The target was a GST N-terminal domain-containing protein from Vibrionaceae.

Target sequence: MPDLNAHSLYHREFCPYCMKVRAALKSMNLDVKLVDVSADPAAYQALVSEGGRGMVPCLHIEHEDGTVEWMYESDDIIEYFQENFAN

Starting minibinder sequence: NEELRRQVAEIIRRMRRNGVDAEFLENFADNFLNGPDSPEKEVLISAAAFSAEMSRKGDEESLRRYLEKLPEDLRELAEEMVRFLREIGLQ

Here is the predicted structure of the unmutated complex.
């Protein structure tokens, strides 16, 4: 399982689904790196070209074997953190 | 912006009555009430308030017209907010 520092949440500040994920992470006491795609055009382009869709929230995961995962959908992201990091 | 604060407070009160998670409500308030004013904050909150009013009146056409007049990037954001509020049962 990747360390928490291997995770980045691609988000927009005022996106309500992004707010839902951020609130859930705060509730779990998880400090996850944030990448604001409105403030960083290169990050947005990476989301589109590497992730496949310009949609947020999207969780970027660097796995221990060197592979990268782009996880879309706010509920899936919340469930991932609940299952793997919340006790 | 006193009108923005009033509208945010009203939205938060309604969400709380509908059982929305307290951590989400705190995050929502922080995002809209702290930091500098911006067109995005005002448009999103105004759209949310207008959507609630139109939902109470059963006037979906006025809501659609309101949203269609927004600049495209703000319209997408406002439509996303309206959809979100409907999903959590506010409208």
């Amino acid at each position: 399982m990747p360390d928490l520092n291997a995770h980045s949440l691609y988000h927009r500040e005022f996106c309500p689904y992004c707010m839902k994920v951020r609130a859930a992470l705060k509730s779990m006491n998880l400090d996850v790196k944030l990448v604001d795609v409105s403030a960083d055009p290169a990050a947005y382009q990476a989301l589109v070209s590497e992730g496949g869709r310009g949609m947020v929230p999207c969780l970027h995961i660097e796995h221990e074997d060197g592979t990268v995962e782009w996880m879309y959908e706010s509920d899936d992201i919340i469930e991932y953190f609940q299952e793997n990091f919340a006790n | 912006n006193e009108e923005l604060r009033r509208q945010v407070a009203e939205i938060i009160r309604r969400m709380r009555r509908n059982g929305v998670d307290a951590e989400f409500l705190e995050n929502f308030a922080d995002n809209f009430l702290n930091g500098p004013d911006s067109p995005e904050k005002e448009v999103l909150i105004s759209a949310a308030a207008f959507s609630a009013e139109m939902s109470r009146k059963g006037d979906e056409e006025s809501l659609r017209r309101y949203l269609e007049k927004l600049p495209e990037d703000l319209r997408e954001l406002a439509e996303e907010m309206v959809r979100f509020l409907r999903e959590i049962g506010l409208q």

All structures described here were computed, and the effects on binding are estimates drawn from them that no experiment has tested.

## Design 1: Glu23Ser and Asn31Gln

Glu23Ser and Asn31Gln, both in the binder's helix 2, together gave a large predicted loss relative to the starting design. Glu23 had formed a salt bridge with target Lys26, while Asn31 had touched target Met19 and hydrogen-bonded to target Arg22. Serine removes the charge and glutamine lengthens the amide side chain, so either could have disturbed a polar contact. The variant could not be placed reliably on the target.

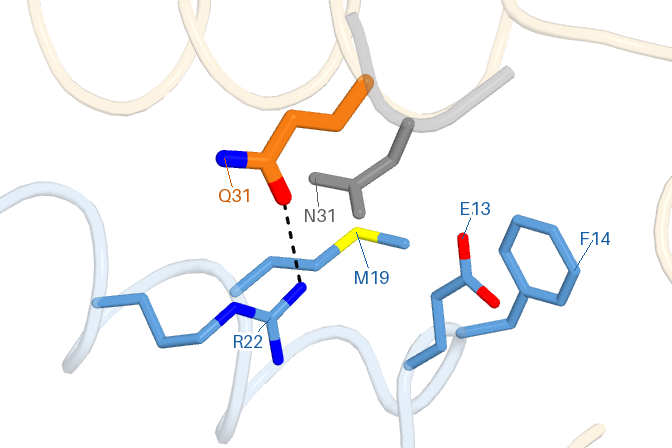
Asn31Gln near target Glu13, Phe14, Met19 and Arg22, with the old side chain in gray, the new one in orange and target residues in blue. These views use one predicted model apiece and draw its polar contacts as dashes; only those that persist from model to model count as bonds in the text.

## Design 2: Asn31Tyr and Lys41Tyr

With Asn31Tyr in helix 2 and Lys41Tyr in helix 3, the modelled interface deteriorated sharply. Asn31 had engaged target Met19 and Arg22, and Lys41 had rested against target Phe14. Two bulky rings may have crowded this region, but the model gave no dependable arrangement, and neither mutation could be singled out.

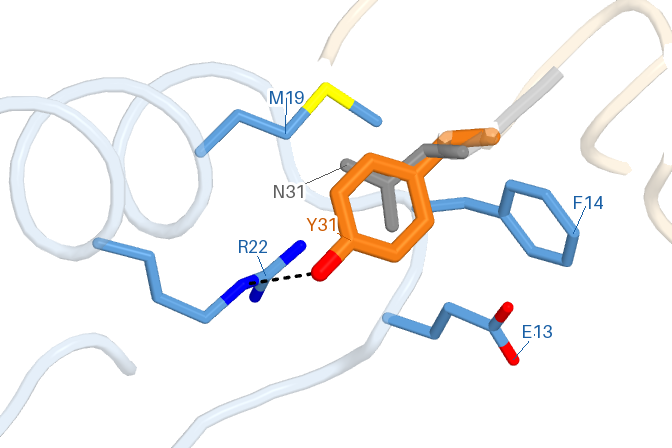
Asn31Tyr beside target Glu13, Phe14, Met19 and Arg22.

## Design 3: Glu80Phe

Glu80Phe, in helix 5, produced a poorer predicted binder. The glutamate had lain against target Pro16 and Tyr17, whose rings might seem natural partners for phenylalanine. The new contacts were uncertain, but a rigid, uncharged ring may suit this position less well than a flexible side chain with a polar tip.

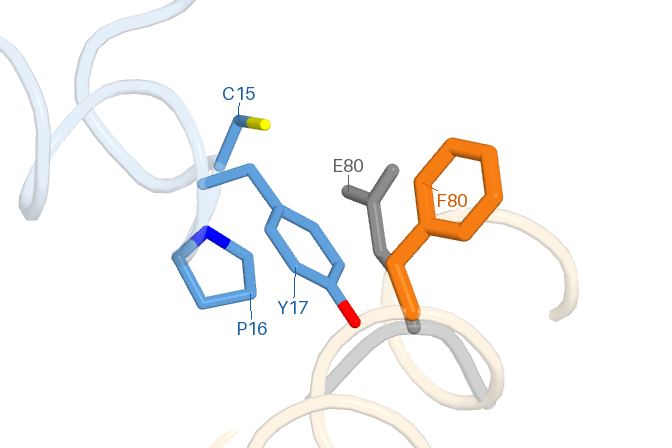
Glu80Phe with target Cys15, Pro16 and Tyr17.

## Design 4: Phe24Ile and Glu42Lys

The combination of Phe24Ile in helix 2 and Glu42Lys in helix 3 was predicted to destabilize the complex severely. Phe24 had spanned Met19, Lys20 and Ala23 on a target helix, whereas Glu42 had no consistent partner on the target. A shorter, branched isoleucine would plausibly cover less of that helix, although the binding mode was unresolved and the charge reversal may also have mattered.

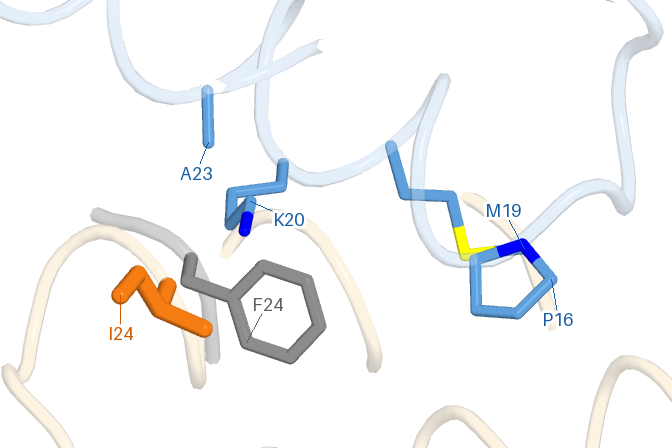
Phe24Ile, with the variant superimposed on the earlier design's pose, near target Pro16, Met19, Lys20 and Ala23.

## Design 5: Arg83Tyr

Arg83Tyr, in helix 5, left predicted binding essentially unchanged. The arginine had only grazed target Tyr17, and the tyrosine settled against it more fully. That this brought no advantage suggested a peripheral position, and the mutation was not retained.

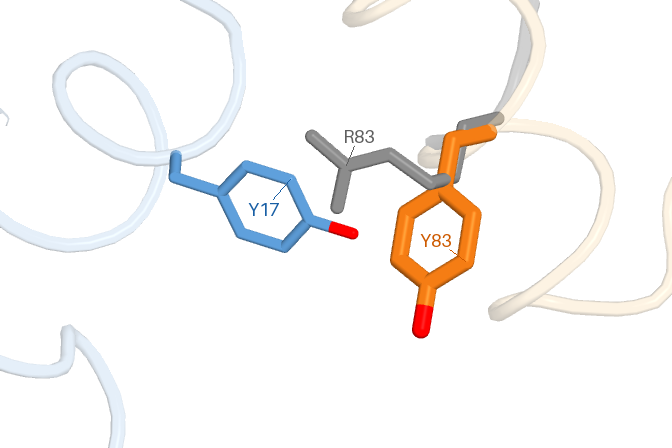
Arg83Tyr next to target Tyr17.

## Design 6: Met81His

Met81His, also in helix 5, was expected to hurt binding greatly. Methionine had supplied a flexible, nonpolar surface against target Pro16, and with histidine no trustworthy placement emerged. The proline ring offers no hydrogen-bonding partner, so burying a polar imidazole against it was probably unfavorable.

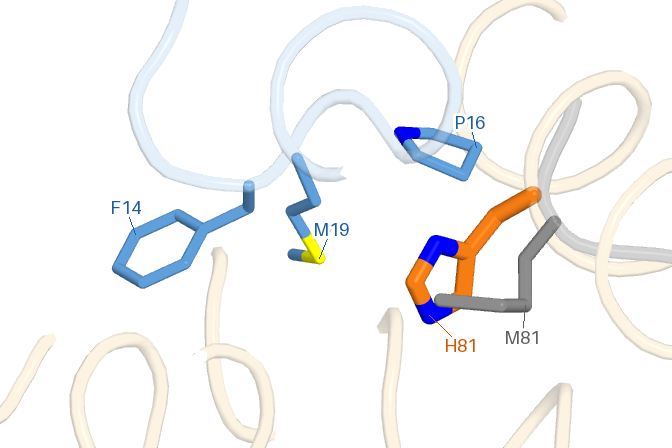
Met81His among target Phe14, Pro16 and Met19.

## Design 7: Phe32Val

The helix 2 mutation Phe32Val led to a predicted loss. Phe32 had contacted both Phe14, in a target loop, and Met19, in the adjoining target helix. Valine is also hydrophobic but may have been too short to reach them, a possibility the uncertain model could not confirm.

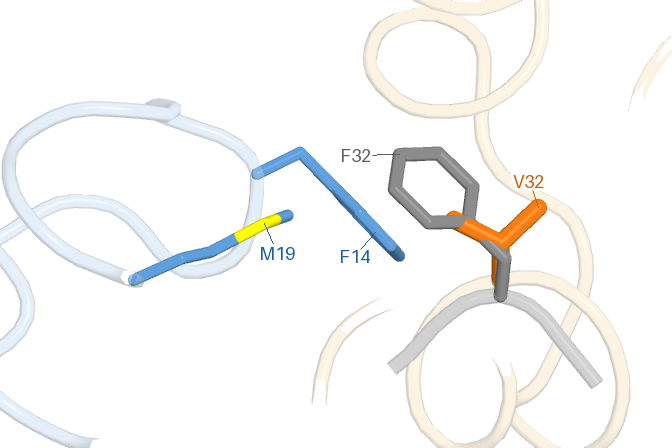
Phe32Val with target Phe14 and Met19.

## Design 8: Glu23Ser

On its own, Glu23Ser made a far poorer predicted binder. Glu23 had lain along target Ala23, Lys26 and Ser27 and paired its charge with the lysine. The variant had no well-defined position on the target, plausibly because serine lacks both that reach and that charge. This mutation could therefore have sufficed for the outcome of design 1, leaving the effect of Asn31Gln unknown.

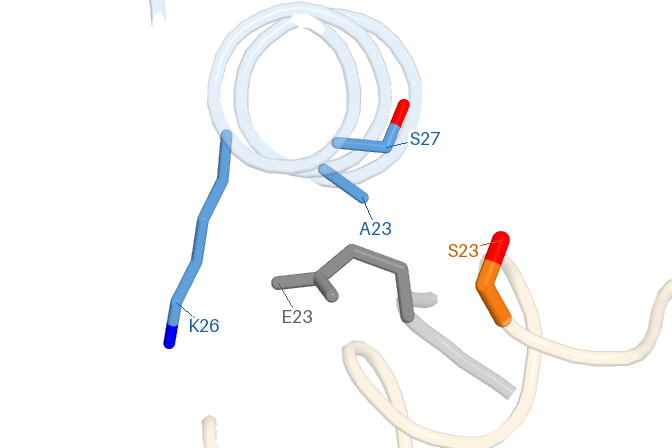
Glu23Ser beside target Ala23, Lys26 and Ser27.

## Design 9: Phe32Met

After Phe32Met, the modelled interface was about as good as before. Methionine kept the contact with target Phe14 but gave up the one with target Met19. Taken with the valine result, this suggested that the position needed a long hydrophobic side chain, though not necessarily an aromatic one. Phe32 was kept.

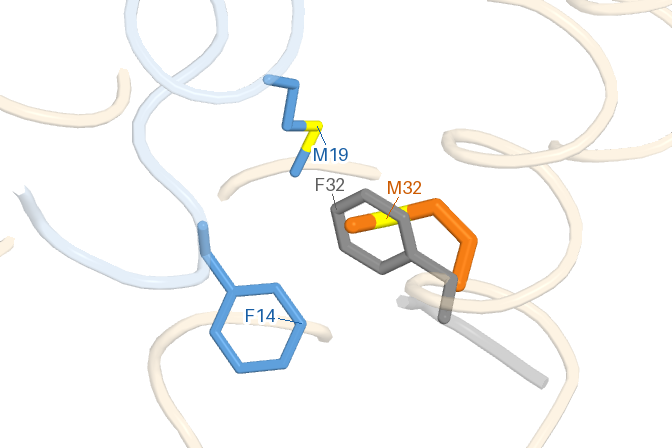
Phe32Met near target Phe14 and Met19.

## Design 10: Glu87Trp

Glu87Trp, in helix 5, was predicted to destabilize the complex. The glutamate had formed a hydrogen bond with target Tyr17, whereas the tryptophan's contacts could not be established. A carboxylate readily accepts a hydrogen bond from a tyrosine hydroxyl and an indole does not, which may account for the difference.

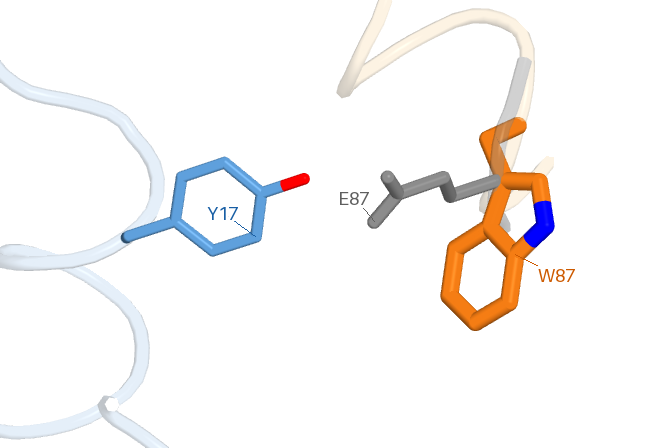
Glu87Trp alongside target Tyr17.

## Design 11: Asp21Ser

Asp21Ser, in the loop before the binder's helix 2, was expected neither to help nor to hurt. Neither aspartate nor serine made lasting contact with the target, so this charge appeared dispensable. The mutation was not carried forward.

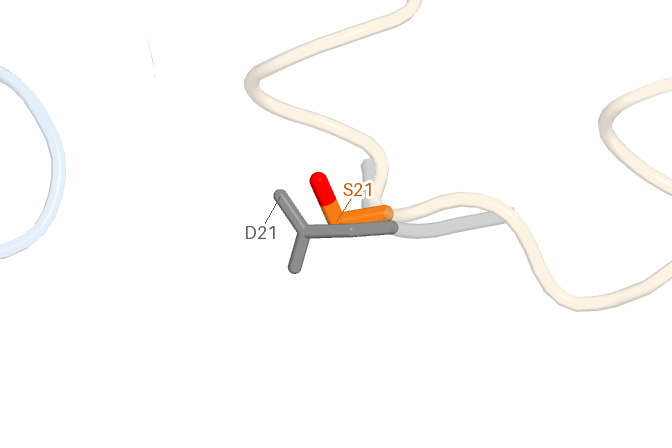
Asp21Ser, with no target residue near enough to be drawn.

## Design 12: Asn31Phe and Glu87Arg

Pairing Asn31Phe with Glu87Arg caused the modelled interface to deteriorate. Both original residues had made hydrogen bonds, Asn31 to target Arg22 and Glu87 to target Tyr17. Phenylalanine has no polar side-chain group, and arginine replaces an acceptor with a positively charged donor. Either might have been responsible, and the predicted geometry was too uncertain to decide.

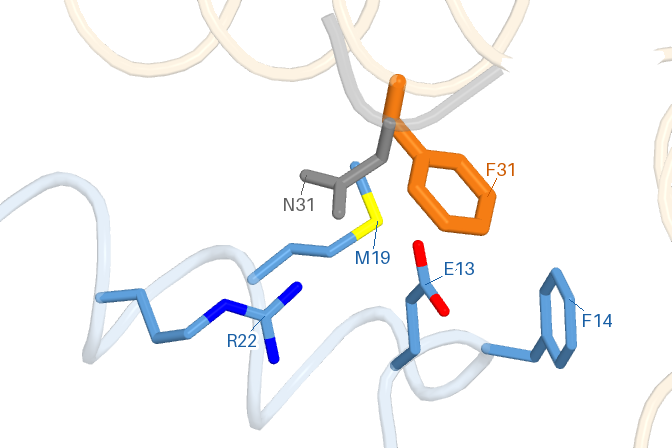
Asn31Phe with target Glu13, Phe14, Met19 and Arg22.

## Design 13: Leu44Phe

Leu44Phe, in helix 3, resulted in a large predicted loss. Leu44 had been one of several binder side chains gathered around target Phe14. Although phenylalanine preserves the hydrophobic character, the variant found no convincing fit, perhaps because the larger ring intruded on space needed by the target's own.

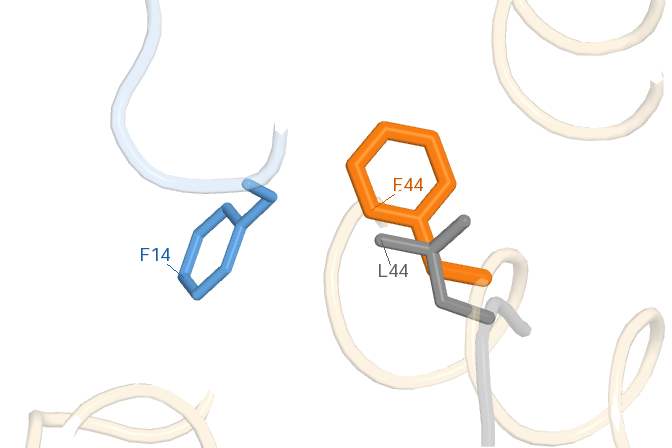
Leu44Phe next to target Phe14.

## Design 14: Leu77Phe

Leu77Phe, in helix 5, was predicted to stabilize the complex. Leucine had scarcely reached Arg12 in the target loop, whereas phenylalanine lay against it, and binder Glu40 gained a salt bridge to the same arginine. An aromatic face suits arginine's flat, charged group and may have held it within reach of the glutamate. This variant replaced the starting sequence as the best design so far.

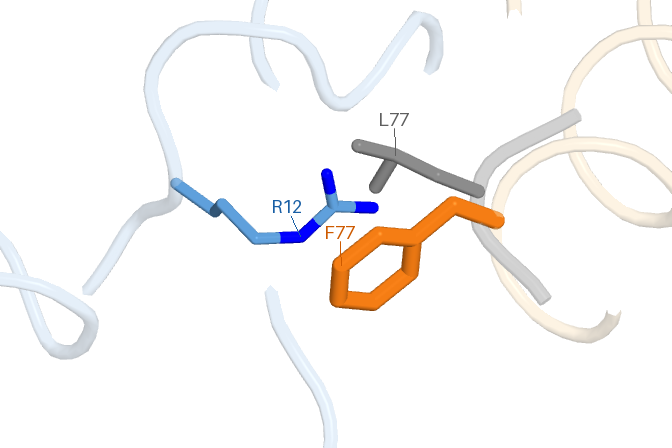
Leu77Phe beside target Arg12.

## Design 15: Phe28Tyr and Phe77Leu

Phe28Tyr in helix 2, combined with the reversion Phe77Leu, gave a much poorer predicted binder than the best design so far. Phe28 had contacted target Met19 and Phe77 target Arg12, but neither replacement could be located with confidence. The reversion presumably surrendered the preceding gain, and a hydroxyl near the nonpolar methionine may have added a penalty, though the two effects were not separated.

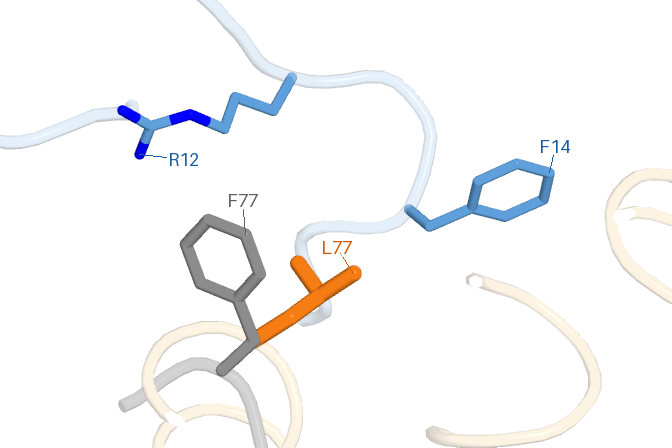
Phe77Leu with target Arg12 and Phe14.

## Design 16: Phe77Ser and Arg83Lys

Together, Phe77Ser and Arg83Lys were expected to hurt binding severely. Serine hydrogen-bonded to target Arg12 in place of the ring's packing, and the salt bridge from binder Glu40 to that arginine disappeared. Lys83, like the arginine it replaced, only brushed target Tyr17. The contacts pointed to position 77 as the likelier cause, suggesting that a hydrogen bond was a poor substitute for a broad aromatic surface.

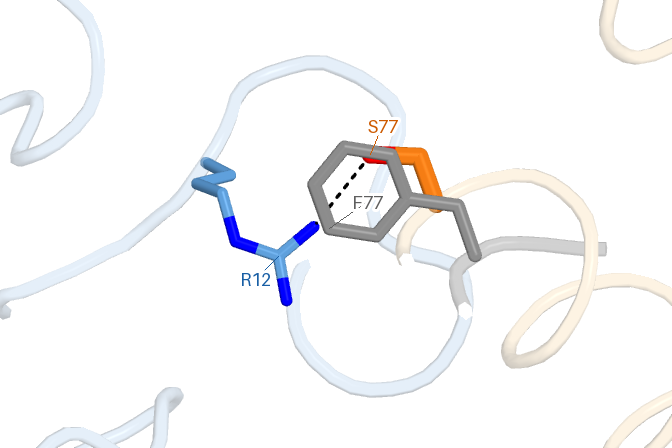
Phe77Ser near target Arg12.

## Design 17: Asn27Ile and Arg83Glu

With Asn27Ile in helix 2 and Arg83Glu in helix 5, the modelled interface improved greatly. Asn27 had hydrogen-bonded to the backbone of target Met19, whereas isoleucine nestled against target Met19, Arg22 and Ala23. Binder Asn31 also gained a hydrogen bond to the backbone of target Glu13, while position 83 remained at the fringe of target Tyr17. Better nonpolar coverage of the target helix seemed the likelier explanation, but the charge reversal could have contributed. Both mutations joined Phe77 in the best design so far.

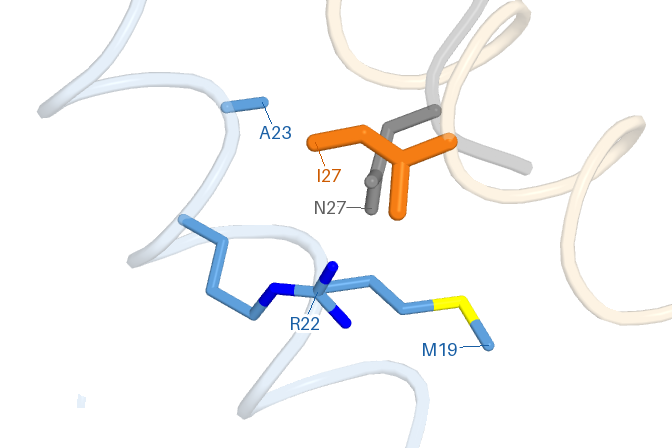
Asn27Ile among target Met19, Arg22 and Ala23.

## Design 18: Asn31His

Asn31His brought a further predicted gain and was retained. Asparagine had touched target Phe14 and Met19 and hydrogen-bonded to the backbone of target Glu13; histidine lost that bond but rested against all of these residues. Binder Phe77 now also reached target Phe14, while binder Lys41 lost contact with it, and binder Glu40 and Glu80 lost salt bridges to target Arg12. Closer packing around the target loop may have outweighed these losses, although the contacts alone did not settle the matter.

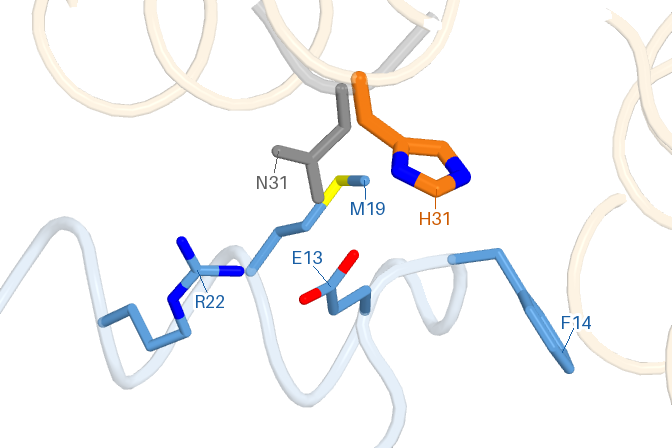
Asn31His beside target Glu13, Phe14, Met19 and Arg22.

## The resulting design and the target's preferences

Design 18 was the best overall. It carried Asn27Ile, Asn31His, Leu77Phe and Arg83Glu, was a far better predicted binder than the starting design, and had a confidently modelled interface.

Final sequence: NEELRRQVAEIIRRMRRNGVDAEFLEIFADHFLNGPDSPEKEVLISAAAFSAEMSRKGDEESLRRYLEKLPEDLREFAEEMVEFLREIGLQ

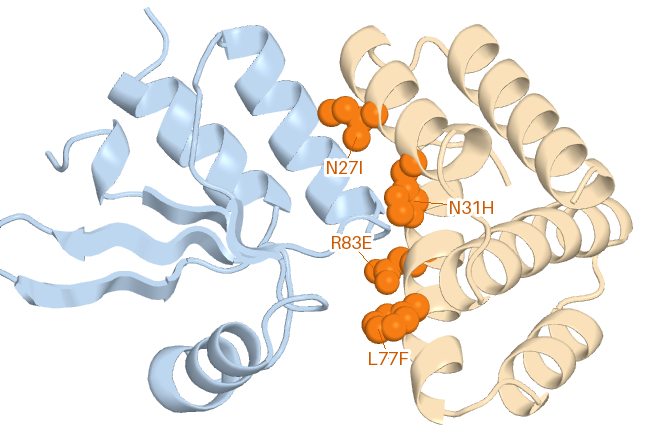
The whole final complex, with the target in pale blue, the binder in pale orange and side chains that differ from the start as orange spheres.

The predictions favored a binder that covered target Phe14, Pro16 and Met19 with closely fitted, largely nonpolar side chains. In helix 2, Phe24, Ile27 and Phe28 surrounded target Met19, while the compact ring of His31 extended coverage to the target loop. Target Phe14 was well served by leucine at binder position 44 and a long hydrophobic residue, phenylalanine or methionine, at position 32. In helix 5, the models preferred an aromatic ring at position 77 against target Arg12 and methionine at position 81 against target Pro16. Binder Phe84 covered target Pro16 and Tyr17 but was never varied.

Around this core, the predictions favored glutamates at binder positions 23, 80 and 87, the first paired with target Lys26 and the others beside target Tyr17. Binder Glu26 also formed a salt bridge with that lysine in the final model, while positions 21 and 83 appeared tolerant of change. The models disfavored shortening the side chains at 23 and 32, placing polar histidine at 81, and introducing large aromatics at 44, 80 or 87. Added bulk was thus expected to help only selectively, as at positions 31 and 77, where it appeared to extend the packing along the target loop from Arg12 to Phe14.